Q: The target is a bacterial Fido domain-containing protein: MEYLSGEDILVMHSEIVDATGGTHGIRDTELFISIIERPKASFGGTEMHATVFAKAAVYLESLAQYHVFIDGNKRTALAASARFLFVNGYDLTASNTEVEVFVLRTVEEKLGLEEIADWFESNVKRINS

The starting binder is a nanobody, numbered sequentially: EVQLVESGGGLVQPGGSLRLSCAASGFTISRFRMAWFRQAPGKEREFVAESQRGRPPYYGASVVGRFTMSRDDSKNTVYLQMNSLRAEDTAVYYCAADDGSSLDNDFAYWGQGTLVTVSS

A: All structures and binding changes here are computed predictions, not laboratory measurements.

Q: The opening design makes D104→Q in the binder's CDR3, with no reliable starting pose to show contacts. Is predicted binding tighter, looser or the same?

A: Looser. The pose stays uncertain, so contacts offer no explanation.

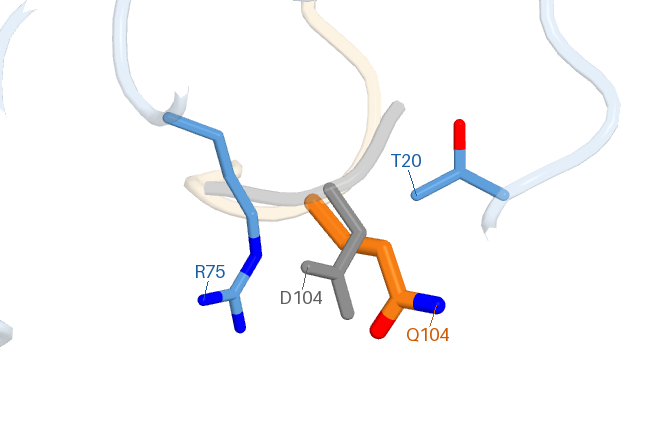
D104→Q near target T20 and R75, with the old side chain gray, the new orange and target residues blue. Throughout, dashed lines are the polar contacts of just the one model drawn; a bond that most other predictions lack is treated as absent in the text.

Q: With D104→V instead, is the binder expected to hold on as well as the start?

A: No, less well. There is still no dependable pose, though both replacements remove a negative charge, which may matter.

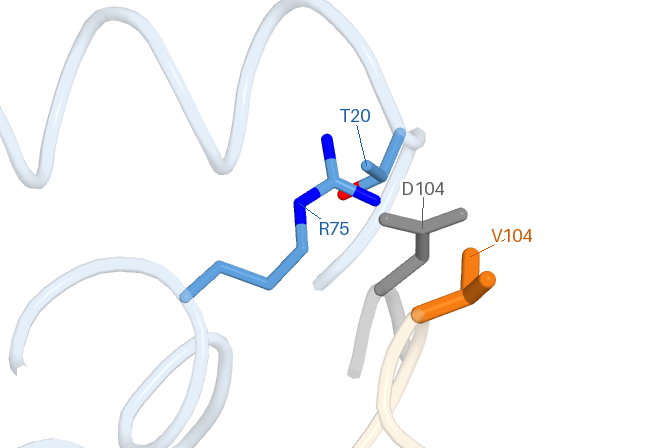
D104→V near target T20 and R75.

Q: How do the predictions rate L103→R with D106→K, two CDR3 edits whose old contacts are unknown?

A: Harmful, most likely. The loop gains positive charge but no trustworthy pose, and neither edit can be singled out. The start remains the current lead.

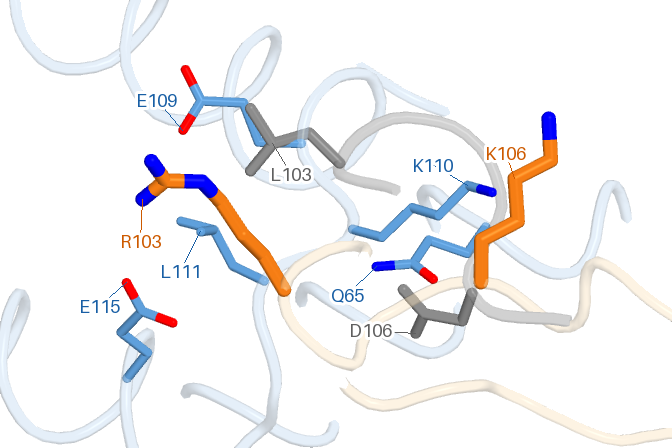
L103→R and D106→K, overlaid near target Q65, E109 and K110.

Q: G100→F changes another CDR3 residue with unknown contacts. What is the predicted verdict?

A: Tighter, and this becomes the current lead. A credible pose appears, with F100 against target V107 and E108. The ring probably supplies packing surface that glycine lacks, and may steady the loop.

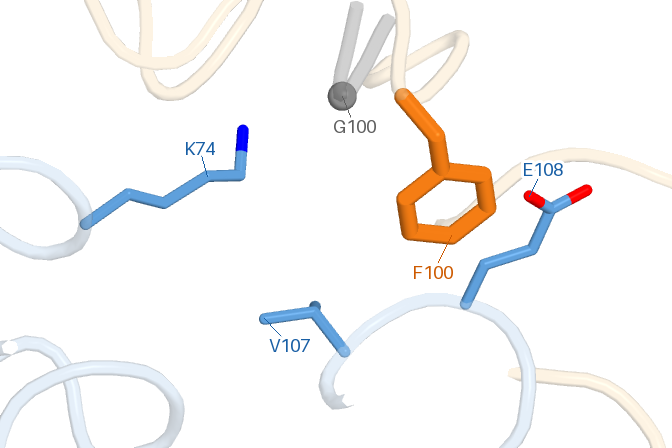
G100→F near target K74, V107 and E108.

Q: Binder L103 rests against target K74, R75, E100, V103 and L104. Does the modelled grip survive L103→I?

A: Yes, and it improves, so the edit is kept. I103 trades target L104 for L78 and retains the rest. Branching nearer the backbone may fit this helical surface better.

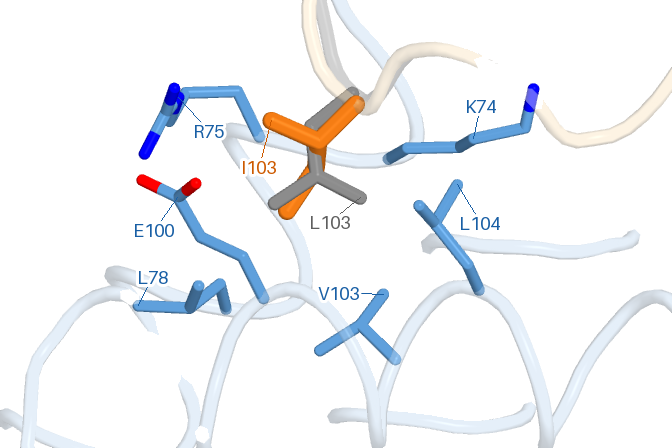
L103→I among target K74, R75, L78, E100, V103 and L104.

Q: In CDR2, Q52 hydrogen-bonds to the backbone of target V107 and E108 and touches K110. How does Q52→W rate?

A: Probably harmful to predicted binding. W52 lies against target H67 and K110 without those hydrogen bonds, and binder E44 and F47 lose contacts. The ring may be too bulky here.

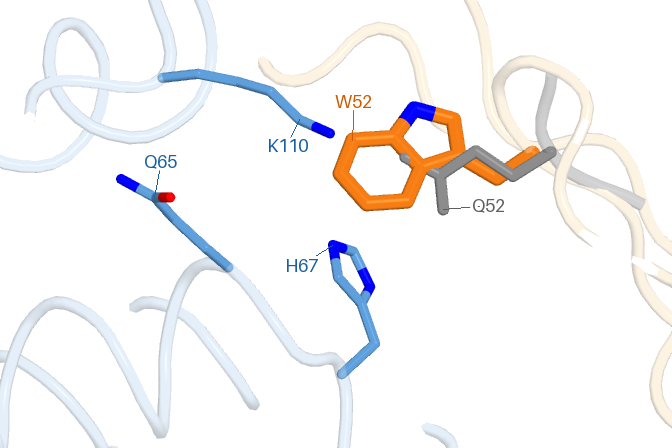
Q52→W, overlaid near target Q65, H67 and K110.

Q: The binder's F107, in CDR3, leans on target H67. Is F107→S predicted to bind tighter, looser or the same?

A: Much looser, and the pose becomes unreliable. The ring may support the loop's shape as well as touching the target.

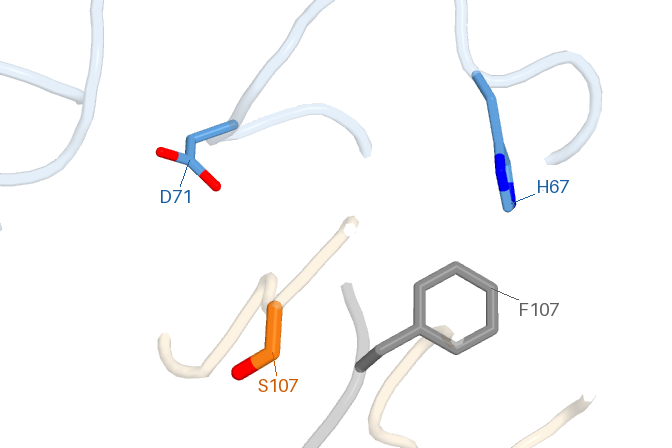
F107→S near target H67 and D71.

Q: CDR2's R55 touches target K110 and hydrogen-bonds to its backbone. Should the R55→P variant hold on as well?

A: Yes, about as well in the prediction. Proline keeps the contact without the hydrogen bond, which therefore seems dispensable. The current lead stays.

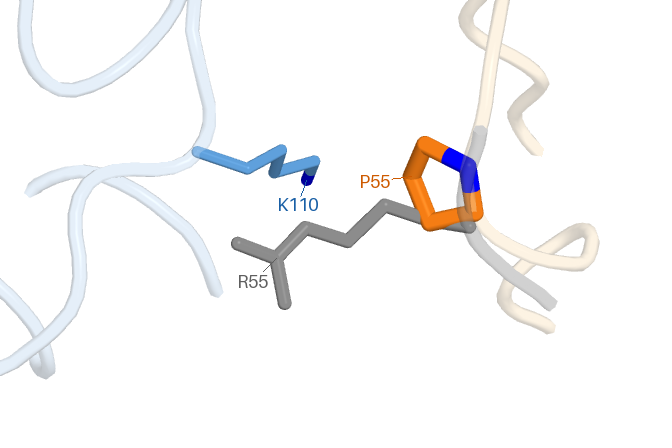
R55→P beside target K110.

Q: Binder E50 hydrogen-bonds to target H67 and forms a salt bridge with K110, while Q52 binds the backbone of target V107 and E108. How does E50→D with Q52→D rate?

A: Beneficial, the predictions suggest, and both enter the current lead. The pose shifts: D50 pairs with target R27, D52 hydrogen-bonds to H67, and framework F37 meets target I70. Short acidic side chains may suit this basic patch, though neither edit earns separate credit.

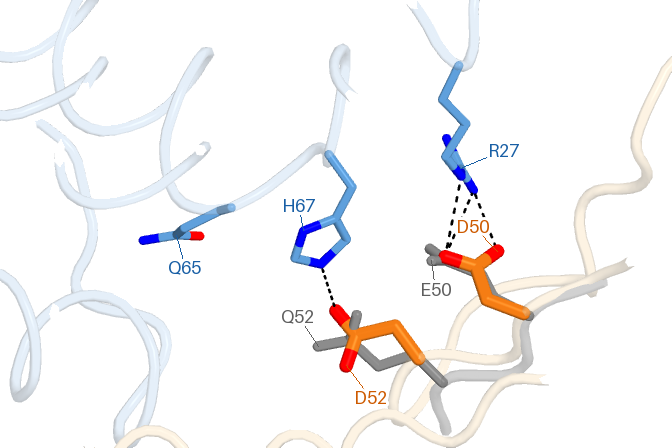
E50→D and Q52→D, overlaid near target R27, Q65 and H67.

Q: CDR2's Y58 lies against target R27 and D28, hydrogen-bonding to R27's backbone. What is the computed verdict on Y58→F?

A: About the same, so it is not adopted here. F58 keeps both packing contacts, suggesting that the ring matters more than the hydroxyl.

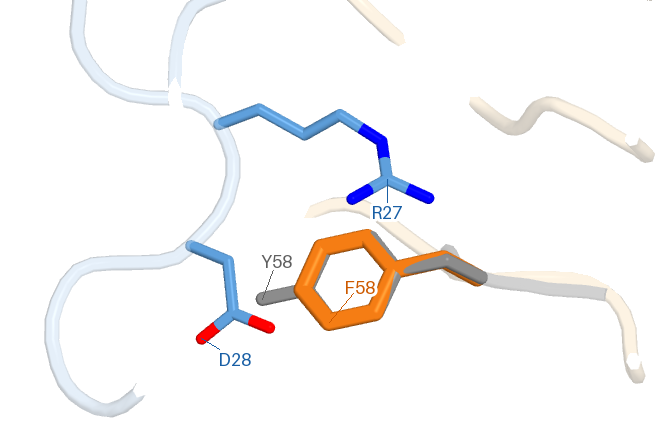
Y58→F beside target R27 and D28.

Q: CDR2's R53 hydrogen-bonds to target V107, E108 and K110 through their backbone or its own. Does the predicted hold survive R53→Y together with Y58→E, at the ring beside target R27 and D28?

A: No, it is far weaker. Y53 only grazes target K110, and E58 brings negative charge near target D28. Lost hydrogen bonds, repulsion or both could be responsible.

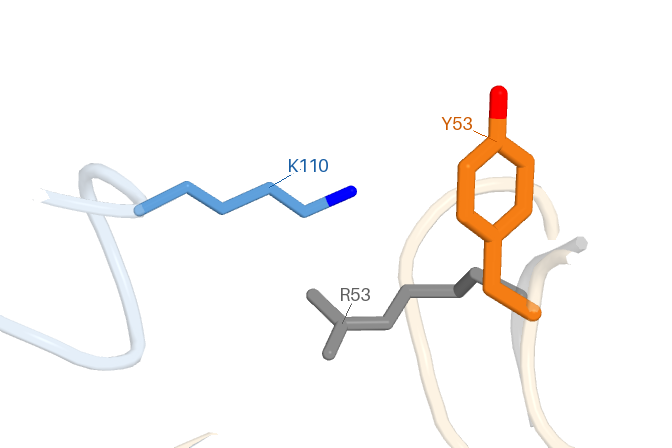
R53→Y, overlaid near target K110.

Q: Binder D50 forms a salt bridge with target R27. How does D50→N rate?

A: Very harmful to predicted binding. N50 loses the bridge and merely brushes target H67, while binder D52 and R55 lose hydrogen bonds. Asparagine is nearly the same size, so charge is probably what counts.

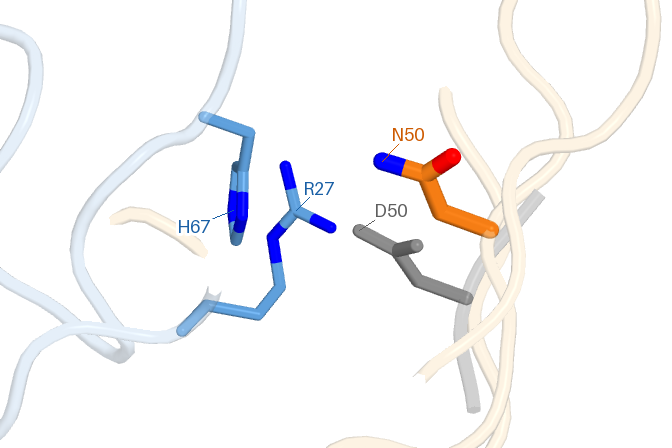
D50→N near target R27 and H67.

Q: CDR3's D98 pairs with target K74. With D98→E, is modelled binding tighter, looser or the same?

A: About the same, and the current lead stands. E98 loses that salt bridge and only skims target H67 and V107. A new bridge from binder D52 to target K110, plus backbone hydrogen bonds to K74, may compensate.

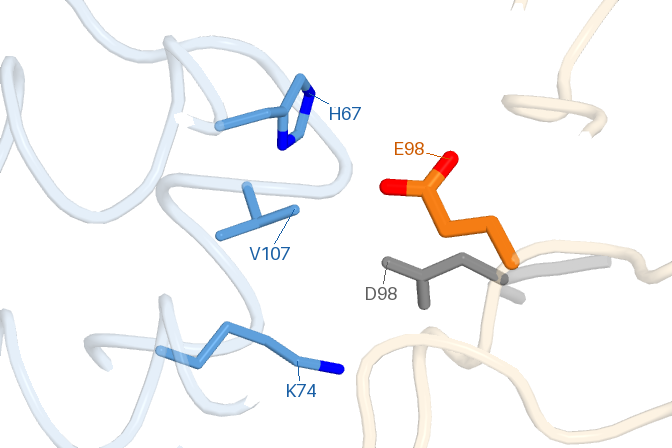
D98→E near target H67, K74 and V107.

Q: CDR1's R33 hydrogen-bonds to target H67, and binder I103 nestles among target residues including R75, L78 and V103. Is R33→L with I103→V expected to hold on as well?

A: No, far less well. L33 touches target H67 without a hydrogen bond, and the shorter V103 no longer reaches target L78. Either edit could contribute.

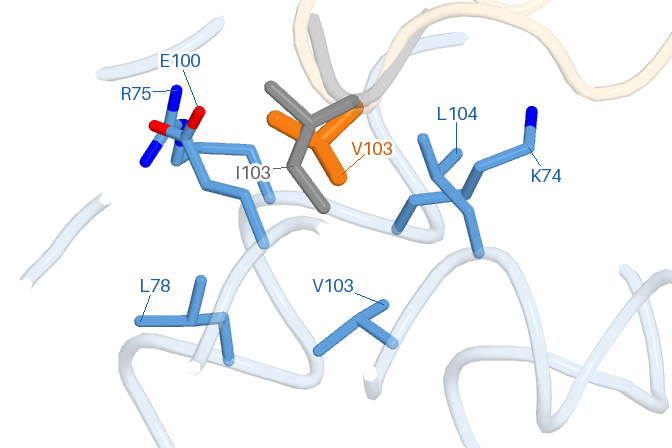
I103→V among target K74, R75, L78, E100, V103 and L104.

Q: Binder R33 also sits near the like-charged target R27. How does R33→F alone rate?

A: Likely harmful to predicted binding, despite removing that repulsion. Like leucine, F33 touches target H67 but cannot hydrogen-bond, and binder D52 again loses its bond there. Arginine may help organize the neighboring acidic residues.

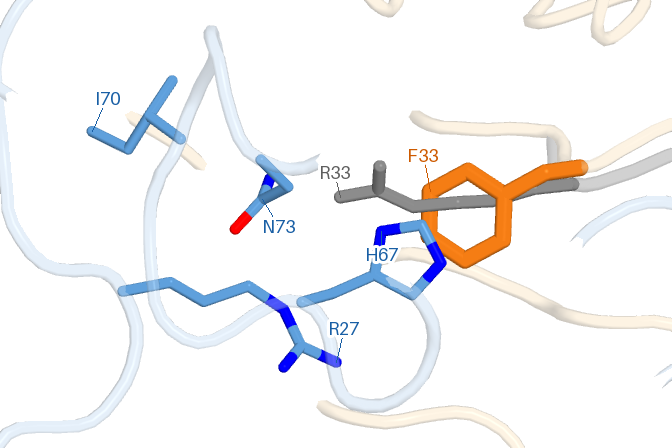
R33→F near target R27, H67, I70 and N73.

Q: Y58→F, at the ring against target R27 and D28, now comes with S102→I in CDR3, where serine hardly touches target K74 and L104. What is the predicted verdict?

A: Tighter, and both join the current lead. F58 packs as before, I102's backbone hydrogen-bonds to target K74, and binder N105 and D106 gain bonds to target D71 and G72. Since Y58→F alone changes little, S102→I probably drives the gain, perhaps by shaping the loop.

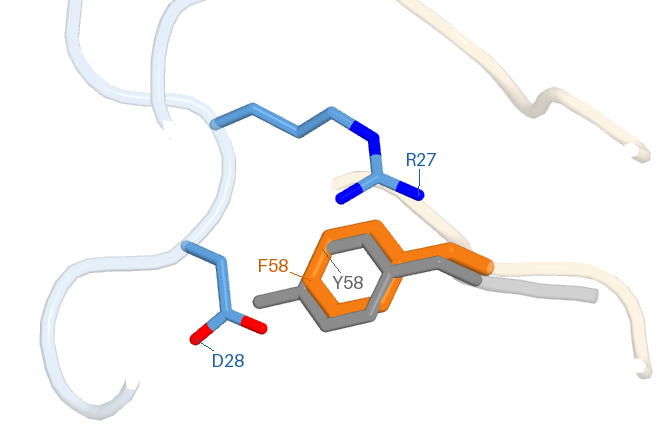
Y58→F against target R27 and D28.

Q: Binder R55 now hydrogen-bonds to the backbone of target Q65, near the like-charged K110. Does the R55→K variant hold on as well?

A: Yes, about as well by prediction, and it is not kept. K55 scarcely reaches target Q65. As with proline, losing arginine's hydrogen bond seems to cost little.

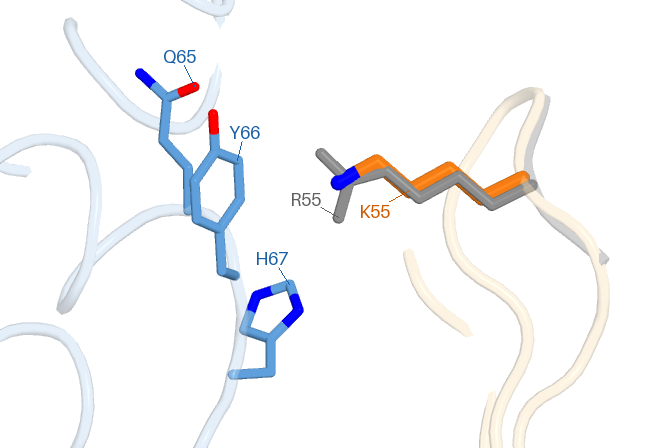
R55→K near target Q65, Y66 and H67.

Q: CDR3's D106 makes hydrogen bonds along target D71, G72, N73 and K74. How does D106→Y rate?

A: Very harmful in the prediction. Y106 lies against target G21, G22 and D71 without those bonds, and binder R53 loses its bonds to target V107 and E108. A small carboxylate probably fits this loop's backbone amides as a bulky ring cannot.

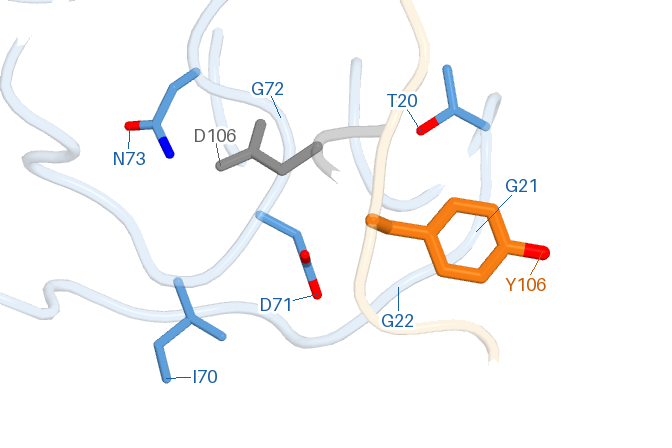
D106→Y near target G21, G22, D71, G72 and N73.

Q: Which design is best overall?

A: The one carrying E50→D, Q52→D, Y58→F, G100→F, S102→I and L103→I. It has a confident modelled interface and far better predicted binding than the start.

Its sequence is: EVQLVESGGGLVQPGGSLRLSCAASGFTISRFRMAWFRQAPGKEREFVADSDRGRPPFYGASVVGRFTMSRDDSKNTVYLQMNSLRAEDTAVYYCAADDFSIIDNDFAYWGQGTLVTVSS

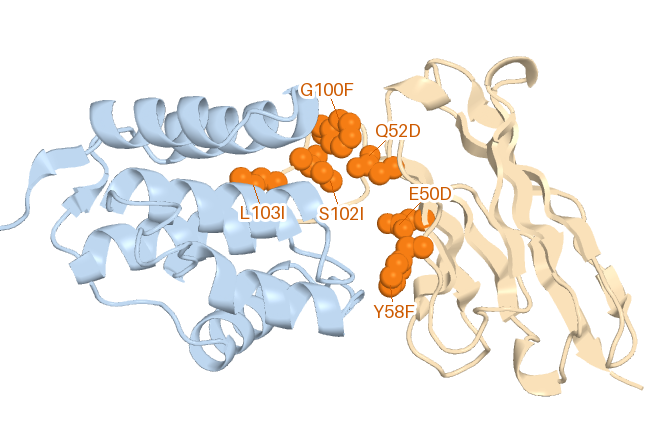
The final complex, with the target pale blue, the binder pale orange and changed side chains as orange spheres.

Q: What does this target want from a binder?

A: The predictions favor hydrophobic CDR3 side chains against the target's helices: F100 on target V107 and E108, and I103 by target R75 and V103, with I102 alongside. They favor short acidic residues too: D50 for target R27, D106 for the target's D71–K74 stretch, and probably D104, which pairs with target R75 in the final model.

Binder R33 at target H67, R53 along the backbone of target V107 and E108, and aromatic rings at binder positions 58 and 107 appear worth keeping. Binder positions 55 and 98 tolerate the edits tried. The predictions argue against neutralizing binder D50 or D104, shrinking F107, or placing bulky rings at binder positions 33, 52 or 106.